# Shaping a nanobody against bacterial acylphosphatase

Let's begin with an aspartate. It sits on a helix of our target, a bacterial acylphosphatase, one turn away from a histidine and close to where the helix gives way to a loop.

Here is the target: MSETRYFRVSGTVQGVGFRVATQQTARRLSLAGWVRNRADGDVELVAAGKPRALDELTDWLHAGPAAARVTHVAVETGAPASSPDLADPFAVI

And here is the starting nanobody: QVQLQESGGGLVQAGGSLRLSCAASGNSYDLYYMGWYRQAPGKEREFVAAIFMYGTTDYADSVKGRFTISRDNAKNTVYLQMNSLKPEDTAVYYCASGRGKYWGQGTQVTVSS

Backbone model:
Amino acid sequence: MSETRYFRVSGTVQGVGFRVATQQTARRLSLAGWVRNRADGDVELVAAGKPRALDELTDWLHAGPAAARVTHVAVETGAPASSPDLADPFAVI
Amino acid sequence: QVQLQESGGGLVQAGGSLRLSCAASGNSYDLYYMGWYRQAPGKEREFVAAIFMYGTTDYADSVKGRFTISRDNAKNTVYLQMNSLKPEDTAVYYCASGRGKYWGQGTQVTVSS
């Protein structure tokens, strides 16, 4: 059973190694997808895979890497219509 | 805006068990990461255990294998099951959320030898 989720992470989350740490975590969890910076300072990502792995990723995103200060994580089912194809293995874009 | 109410503290003999509860109210983001800290007389407050919304946990080394944190998201309640208690576990235990942004009033745990 596979599920897709879209995440938008707010806070001090750019310039702190967030995207690379997300890639490492997602790959460890065998999730496909992508992560990128947004112009508004948020980090956004799509991840797809087993629901339990997505739950673990969601918990991780609320902490982030040590240098980050996460203030909000928004989660939606599915990918945005304009989403790039999901990478396997999970990629920074 | 977050309110945290601890309960379940008390006096117990070494080797015994207690279960602490923390009833919480507030917005779901501030309650996503919840945990327990403790403070013994004359010491700094120290981390005990924490739990994220989906059940990811973290424990201080001094309590691993003896304490178990859990949560019931329908009740917004976090539990600390404390087994194999030692006199050095004696402290006031505080529920916290928001990584130390909000604190309860504390509940006393006293472990007699």
């Amino acid at each position: 059973m596979s599920e897709t989720r879209y995440f938008r992470v707010s806070g001090t989350v750019q310039g702190v190694g967030f995207r690379v740490a997300t890639q490492q975590t997602a790959r460890r969890l065998s999730l496909a997808g992508w992560v990128r910076n947004r112009a508004d300072g948020d980090v956004e990502l799509v991840a797809a895979g087993k629901p339990r792995a997505l739950d673990e990723l969601t918990d991780w995103l609320h902490a982030g890497p040590a240098a980050a200060r996460v203030t909000h994580v928004a989660v939606e089912t599915g990918a945005p219509a304009s989403s790039p194809d999901l990478a396997d293995p999970f990629a920074v874009i | 805006q977050v309110q945290l109410q601890e309960s379940g503290g008390g006096l117990v003999q070494a080797g015994g068990s207690l279960r602490l509860s923390c009833a919480a109210s507030g917005n779901s983001y501030d309650l996503y990461y919840m945990g327990w800290y403790r403070q013994a007389p004359g010491k700094e407050r120290e981390f005990v255990a924490a739990i994220f919304m989906y059940g990811t946990t973290d424990y201080a080394d001094s309590v691993k294998g003896r304490f178990t944190i859990s949560r019931d998201n329908a009740k917004n309640t976090v539990y600390l099951q404390m087994n194999s208690l030692k006199p050095e576990d004696t402290a006031v235990y505080y529920c916290a959320s928001g990584r130390g942004k909000y604190w309860g009033q504390g509940t006393q745990v006293t472990v007699s030898s």

Every structure and binding outcome we discuss comes from a computer prediction, and none has been measured. Residues are numbered sequentially along each chain, without an antibody numbering scheme. Mutations are always in the nanobody, in its binding loops CDR1, CDR2 and CDR3. We compare each mutant with the best design so far, which we call the template.

## 1. Phe52Arg

We first replace Phe52, in CDR2, with arginine. The starting design has no reliable position on the target, so we cannot say what the phenylalanine touches. The mutation is predicted to be damaging. The mutant cannot be placed either, which leaves no contacts to explain the loss.

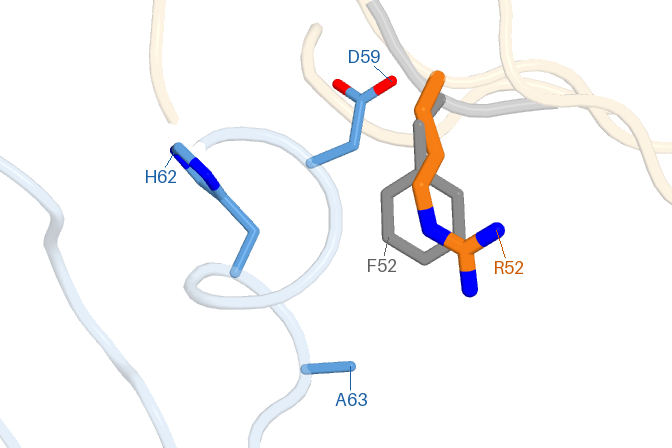
Phe52Arg near target Asp59, His62 and Ala63, with the old side chain gray, the new one orange and target residues blue, as in all the close-ups. Only one of the repeated predictions is pictured each time, with dashes for its possible hydrogen bonds; a bond that most other predictions lack is treated as absent in the text.

## 2. Tyr54Asn

In the same loop, Tyr54, also without known partners, becomes a smaller asparagine. This mutant comes out behind in the prediction. Its placement remains uncertain, so the cause is unclear, and we keep the starting design.

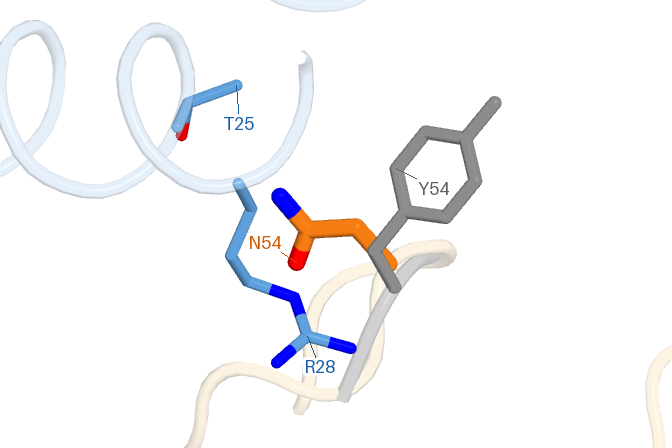
Tyr54Asn near target Thr25 and Arg28, with the old binder laid onto the new pose.

## 3. Tyr29Asn

Now we make the same exchange in CDR1, at Tyr29, whose contacts are likewise unknown. The result is a predicted gain, and this mutant becomes the template. The nanobody now takes up a definite position, with Asn29 grazing target His62, Thr71 and His72. Perhaps a compact amide fits between the target's helix and strand where a large ring cannot.

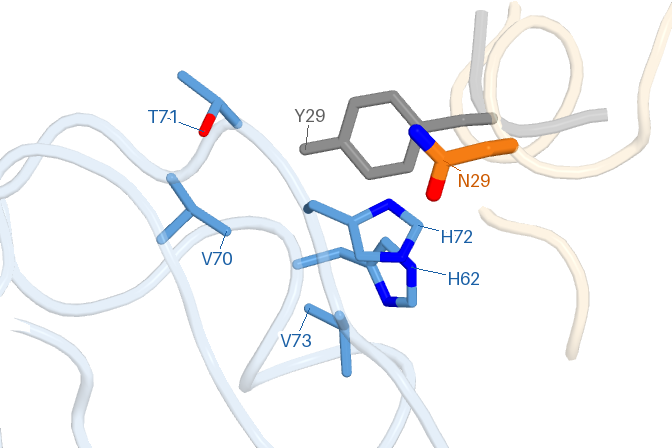
Tyr29Asn beside target His62, Thr71, His72 and Val73.

## 4. Arg99Ala

Arg99, in CDR3, only brushes target His62 and Ala63, and we cut it back to alanine. The predicted loss is large. The nanobody no longer docks convincingly. Such faint contacts hardly explain this, although the arginine's reach or positive charge may matter near an acidic helix.

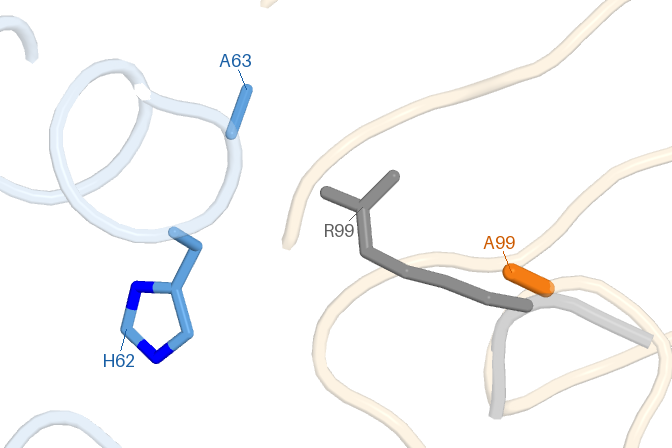
Arg99Ala, laid onto the template's pose, near target His62 and Ala63.

## 5. Phe52Ile

In the template, Phe52 rests against target Asp59, His62 and Ala63. Changing it to isoleucine is predicted to be severely damaging. No dependable arrangement of the two proteins remains. Both side chains are hydrophobic, so shape is a plausible cause: a branched chain may crowd a spot that accommodates a flat ring.

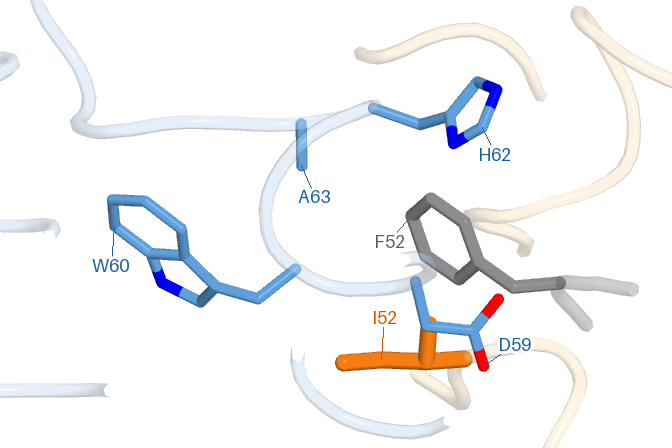
Phe52Ile beside target Asp59, Trp60, His62 and Ala63.

## 6. Tyr32Arg and Gly55Tyr

Here Tyr32 in CDR1 becomes arginine and Gly55 in CDR2 becomes tyrosine. Tyr32 hydrogen-bonds to target Asp59 and lies against it and His62, while Gly55 bonds to Asp59 through its backbone. The pair comes out far behind in the prediction. The defined binding position disappears, and this mutant alone cannot tell us which mutation is responsible.

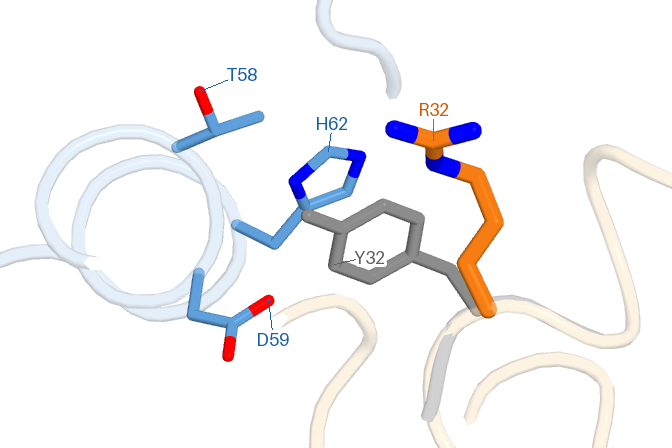
Tyr32Arg from the double mutant, laid onto the template's pose, near target Thr58, Asp59 and His62.

## 7. Tyr54Lys

Next we put lysine in place of Tyr54, which lies across target Asp55, Thr58 and Asp59 and offers Asp59 a backbone hydrogen bond. We get a large predicted loss, with no trustworthy placement. You might expect a positive charge to suit those aspartates, but it apparently cannot replace the ring's broad contact.

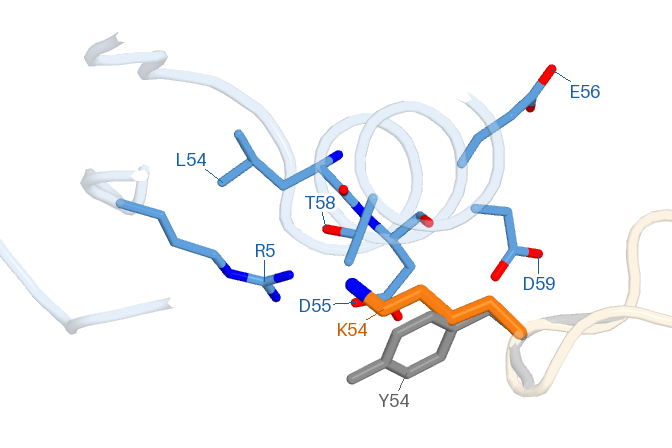
Tyr54Lys, laid onto the template's pose, near target Asp55, Glu56, Thr58 and Asp59.

## 8. Tyr32Arg

Now take Tyr32Arg alone, replacing the ring that bonds to target Asp59 and leans on His62. It is predicted to be strongly damaging, and the nanobody finds no settled position. So this mutation is enough to do harm without Gly55Tyr. Arginine may be too long and flexible to reproduce the ring's fit, despite its complementary charge.

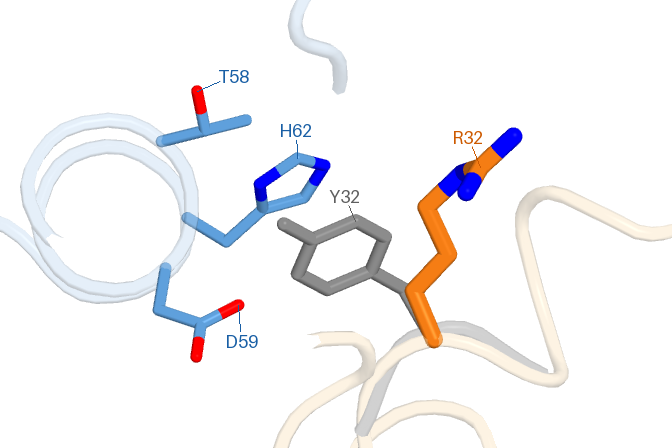
Tyr32Arg, laid onto the template's pose, near target Thr58, Asp59 and His62.

## 9. Tyr54Leu

We return to Tyr54, which covers target Asp55, Thr58 and Asp59, and substitute leucine. The mutant falls far behind in the prediction and cannot be placed with confidence. Hydrophobic bulk seems insufficient here, perhaps because this polar surface is better matched by a flat ring with a polar tip.

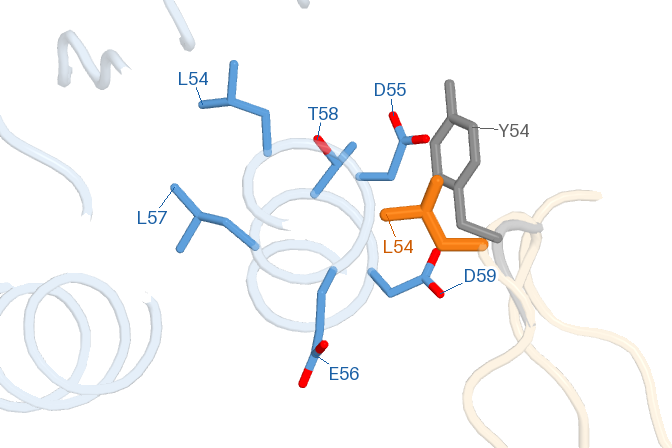
Tyr54Leu, laid onto the template's pose, along the target stretch from Leu54 to Asp59.

## 10. Arg99Ser

Arg99, with its light touch on target His62 and Ala63, now becomes serine. The prediction is a heavy loss, and the docking becomes uncertain. A small polar residue thus fares like alanine, suggesting that this position needs length, positive charge or both.

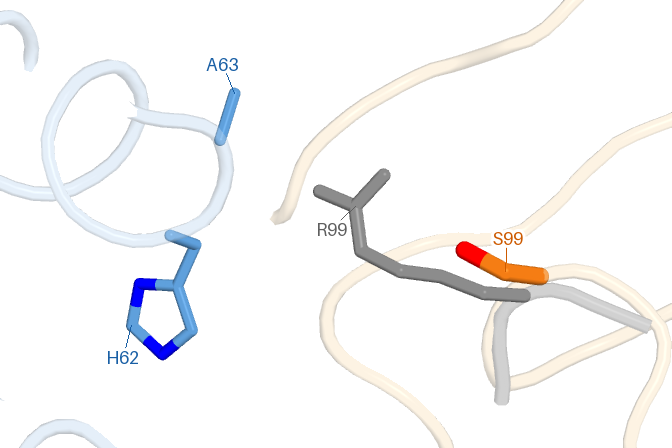
Arg99Ser, laid onto the template's pose, near target His62 and Ala63.

## 11. Tyr32His

This time histidine replaces Tyr32, which bonds to target Asp59 and presses on both it and His62. The mutation is predicted to be advantageous, and it joins Asn29 in the template.

His32 hydrogen-bonds to both Asp59 and His62 and still rests on the latter. Elsewhere, nanobody Asn29 settles against target His72 and bonds to the backbone of Val73, while nanobody Arg99 closes on target Ala63. A smaller ring with polar nitrogens probably lets the neighboring residues sit closer.

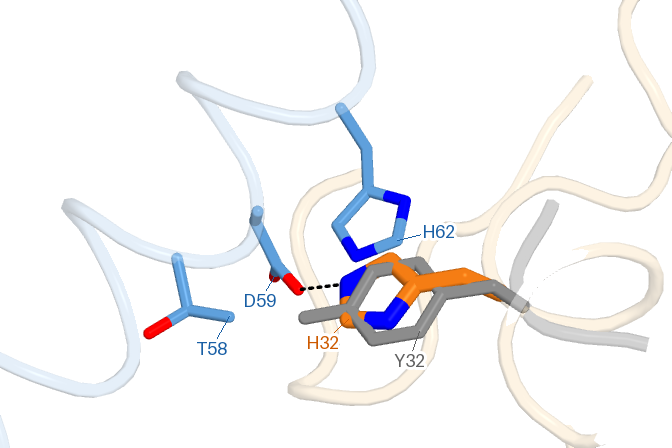
Tyr32His beside target Thr58, Asp59 and His62.

## 12. His32Ile

We exchange that histidine, with its hydrogen bonds to target Asp59 and His62, for isoleucine. A large predicted loss follows, leaving no clear binding geometry. Isoleucine has neither a ring nor a side chain able to hydrogen-bond, and those features, shared by tyrosine and histidine, appear to matter here.

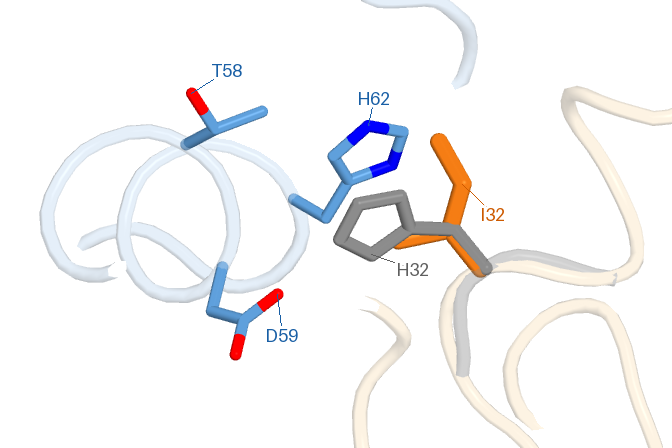
His32Ile, laid onto the template's pose, near target Thr58, Asp59 and His62.

## 13. Asn29Asp and Gly55Arg

Asn29 becomes aspartate and Gly55 becomes arginine. In the template, Asn29 lies against target His72 and hydrogen-bonds to it and to the Val73 backbone, while Gly55 makes its backbone bond to target Asp59. Together the mutations are predicted to be damaging.

Asp29 stays against His72 and bonds to it and His62, but the Val73 bond is gone. Arg55 only skims Asp59. Aspartate lacks the amide's hydrogen-bond donor, and arginine may distort a turn that suits glycine, so either could account for the loss.

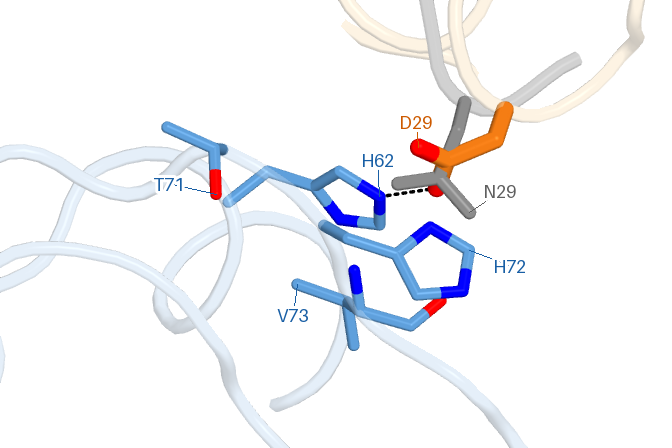
Asn29Asp beside target His62, Thr71, His72 and Val73.

## 14. Asn29Ser

Now Asn29 alone, the link to target His72 and Val73, is shortened to serine. This comes out far behind in the prediction. Ser29 keeps a hydrogen bond to His72 but loses the close packing and the Val73 bond, and nanobody Arg99 no longer sits snugly on target Ala63. Serine is probably too short to do everything the amide does.

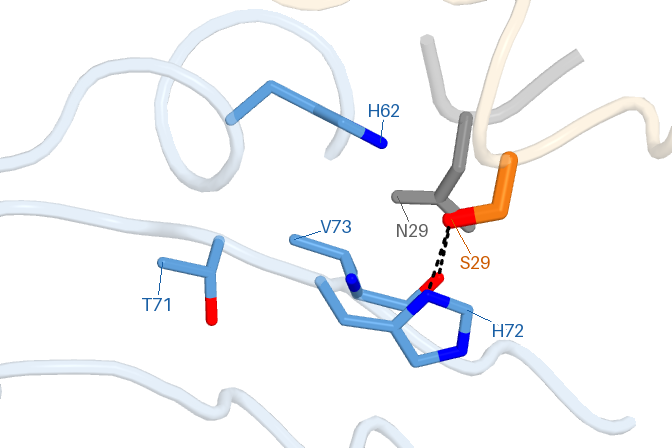
Asn29Ser beside target His62, Thr71, His72 and Val73.

## 15. Tyr54Leu

We meet Tyr54Leu again, now in the template carrying His32. The tyrosine still spans target Asp55, Thr58 and Asp59, with its backbone bonded to Asp59. Leucine is once more predicted to be highly damaging, and no reliable complex emerges. Seeing this in both templates strengthens the inference that the tyrosine side chain itself matters.

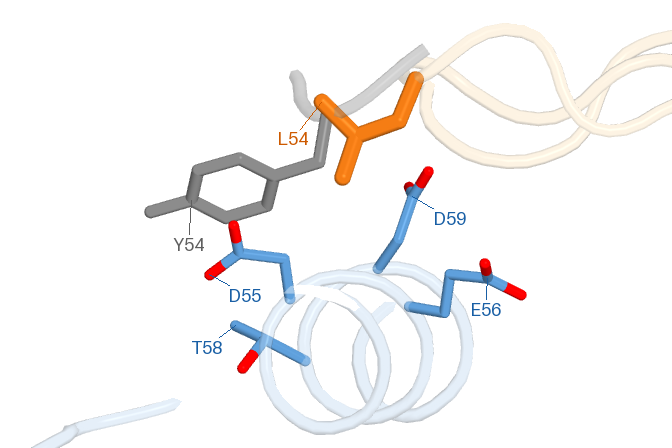
Tyr54Leu beside target Asp55, Glu56, Thr58 and Asp59.

## 16. His32Leu and Phe52Tyr

Leucine replaces His32, which bonds to target Asp59 and His62, and tyrosine replaces Phe52, which contacts those residues and Ala63. The predicted loss is large, and the nanobody's position is unresolved. Leucine may share isoleucine's shortcomings at position 32, but we cannot separate its effect from that of the added hydroxyl at 52.

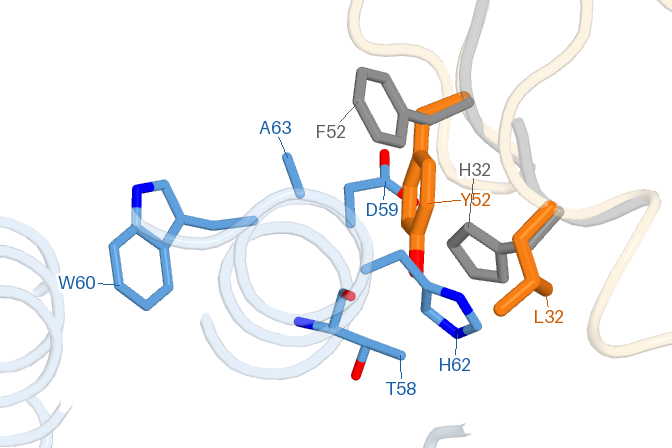
His32Leu and Phe52Tyr, laid onto the template's pose, near target Thr58, Asp59, Trp60, His62 and Ala63.

## 17. Phe52Gly and Arg99Lys

Phe52 becomes glycine, removing the ring that lies on target Asp59, His62 and Ala63, and Arg99, which rests on Ala63, becomes lysine. This mutant comes out far ahead in the prediction, and both mutations enter the template.

Lys99 stays against Ala63 and hydrogen-bonds to the backbone of target Ala63, Pro65, Ala66 and Ala68. Gly52 hardly reaches Asp59, but other nanobody residues engage: His32 presses on Asp59, Tyr33 meets Ala63, and the backbone of Met53 bonds to Asp59.

Why might this work? Lysine's compact, charged tip suits the carbonyl oxygens exposed where a helix ends, and removing the ring may let CDR1 and CDR2 move in. Neither mutation is tested alone, so the credit belongs to the pair.

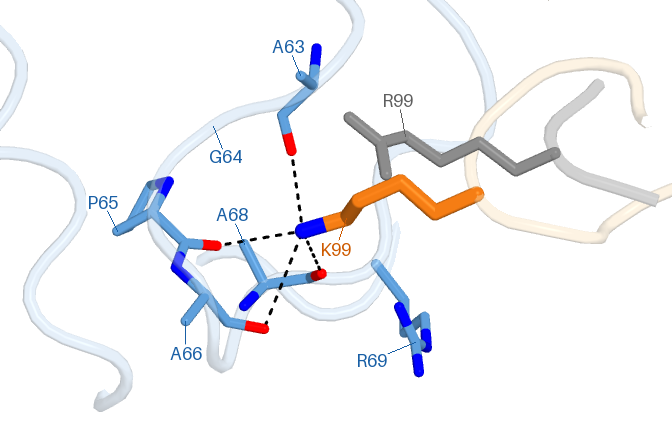
Arg99Lys beside target Ala63, Gly64, Pro65, Ala66 and Ala68.

## 18. Tyr33Gly

Tyr33, in CDR1, now lies against target Ala63, and we reduce it to glycine. This is predicted to be very damaging, with no well-defined docking left, so the template stands. The ring's contact may be important, or glycine may loosen the loop that carries His32.

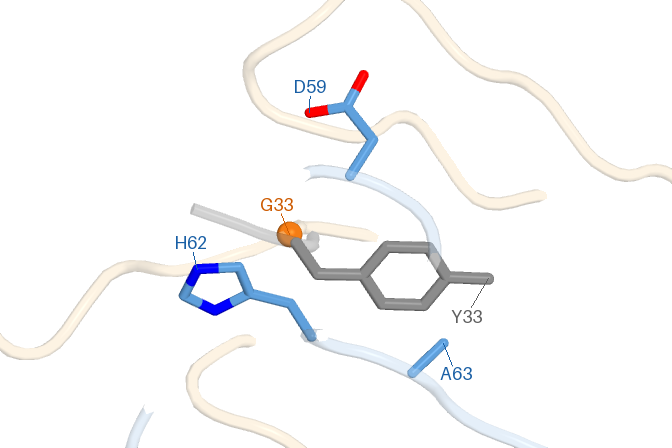
Tyr33Gly, laid onto the template's pose, near target Asp59, His62 and Ala63.

## What this target wants from a binder

The best design overall is mutant 17, which carries Tyr29Asn, Tyr32His, Phe52Gly and Arg99Lys. It comes out far ahead of the starting nanobody in the prediction, with a confidently modelled interface.

Here is its sequence: QVQLQESGGGLVQAGGSLRLSCAASGNSNDLHYMGWYRQAPGKEREFVAAIGMYGTTDYADSVKGRFTISRDNAKNTVYLQMNSLKPEDTAVYYCASGKGKYWGQGTQVTVSS

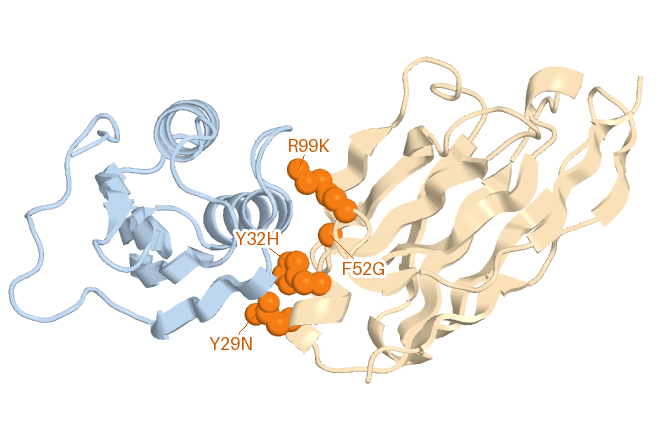
The whole final complex, with the target pale blue, the nanobody pale orange and the side chains that differ from the start shown as orange spheres.

So we come back to our aspartate, target Asp59. The predictions favor surrounding it with hydrogen bonds, from the nanobody backbone at Met53, Tyr54, Gly55 and Thr56 and from the side chains of His32 and Thr56. Along that helix, they favor tyrosine at nanobody position 54, over target Asp55 and Thr58, and a small polar ring at 32, against target Asp59 and His62. Nanobody Tyr33 covers target Ala63, and Thr56 rests on target Glu56.

On one flank, the predictions prefer asparagine at 29, an amide that lies on target His72 and reaches the Val73 backbone. On the other, they prefer lysine at 99, bonded to the backbone where the target's helix ends, in combination with glycine at 52.

As for what to avoid, they argue against short side chains at 99, serine or tyrosine at 29, arginine or aliphatic residues at 32, arginine or isoleucine at 52, and loss of the ring at 33 or 54. Keeping Gly55 looks prudent, although it is only ever changed alongside another residue. And although the helix is acidic, the positive side chains tried beside its aspartates bring no predicted gain. What the predictions favor there is a close fit, with rings on the surface and hydrogen-bond donors gathered around Asp59.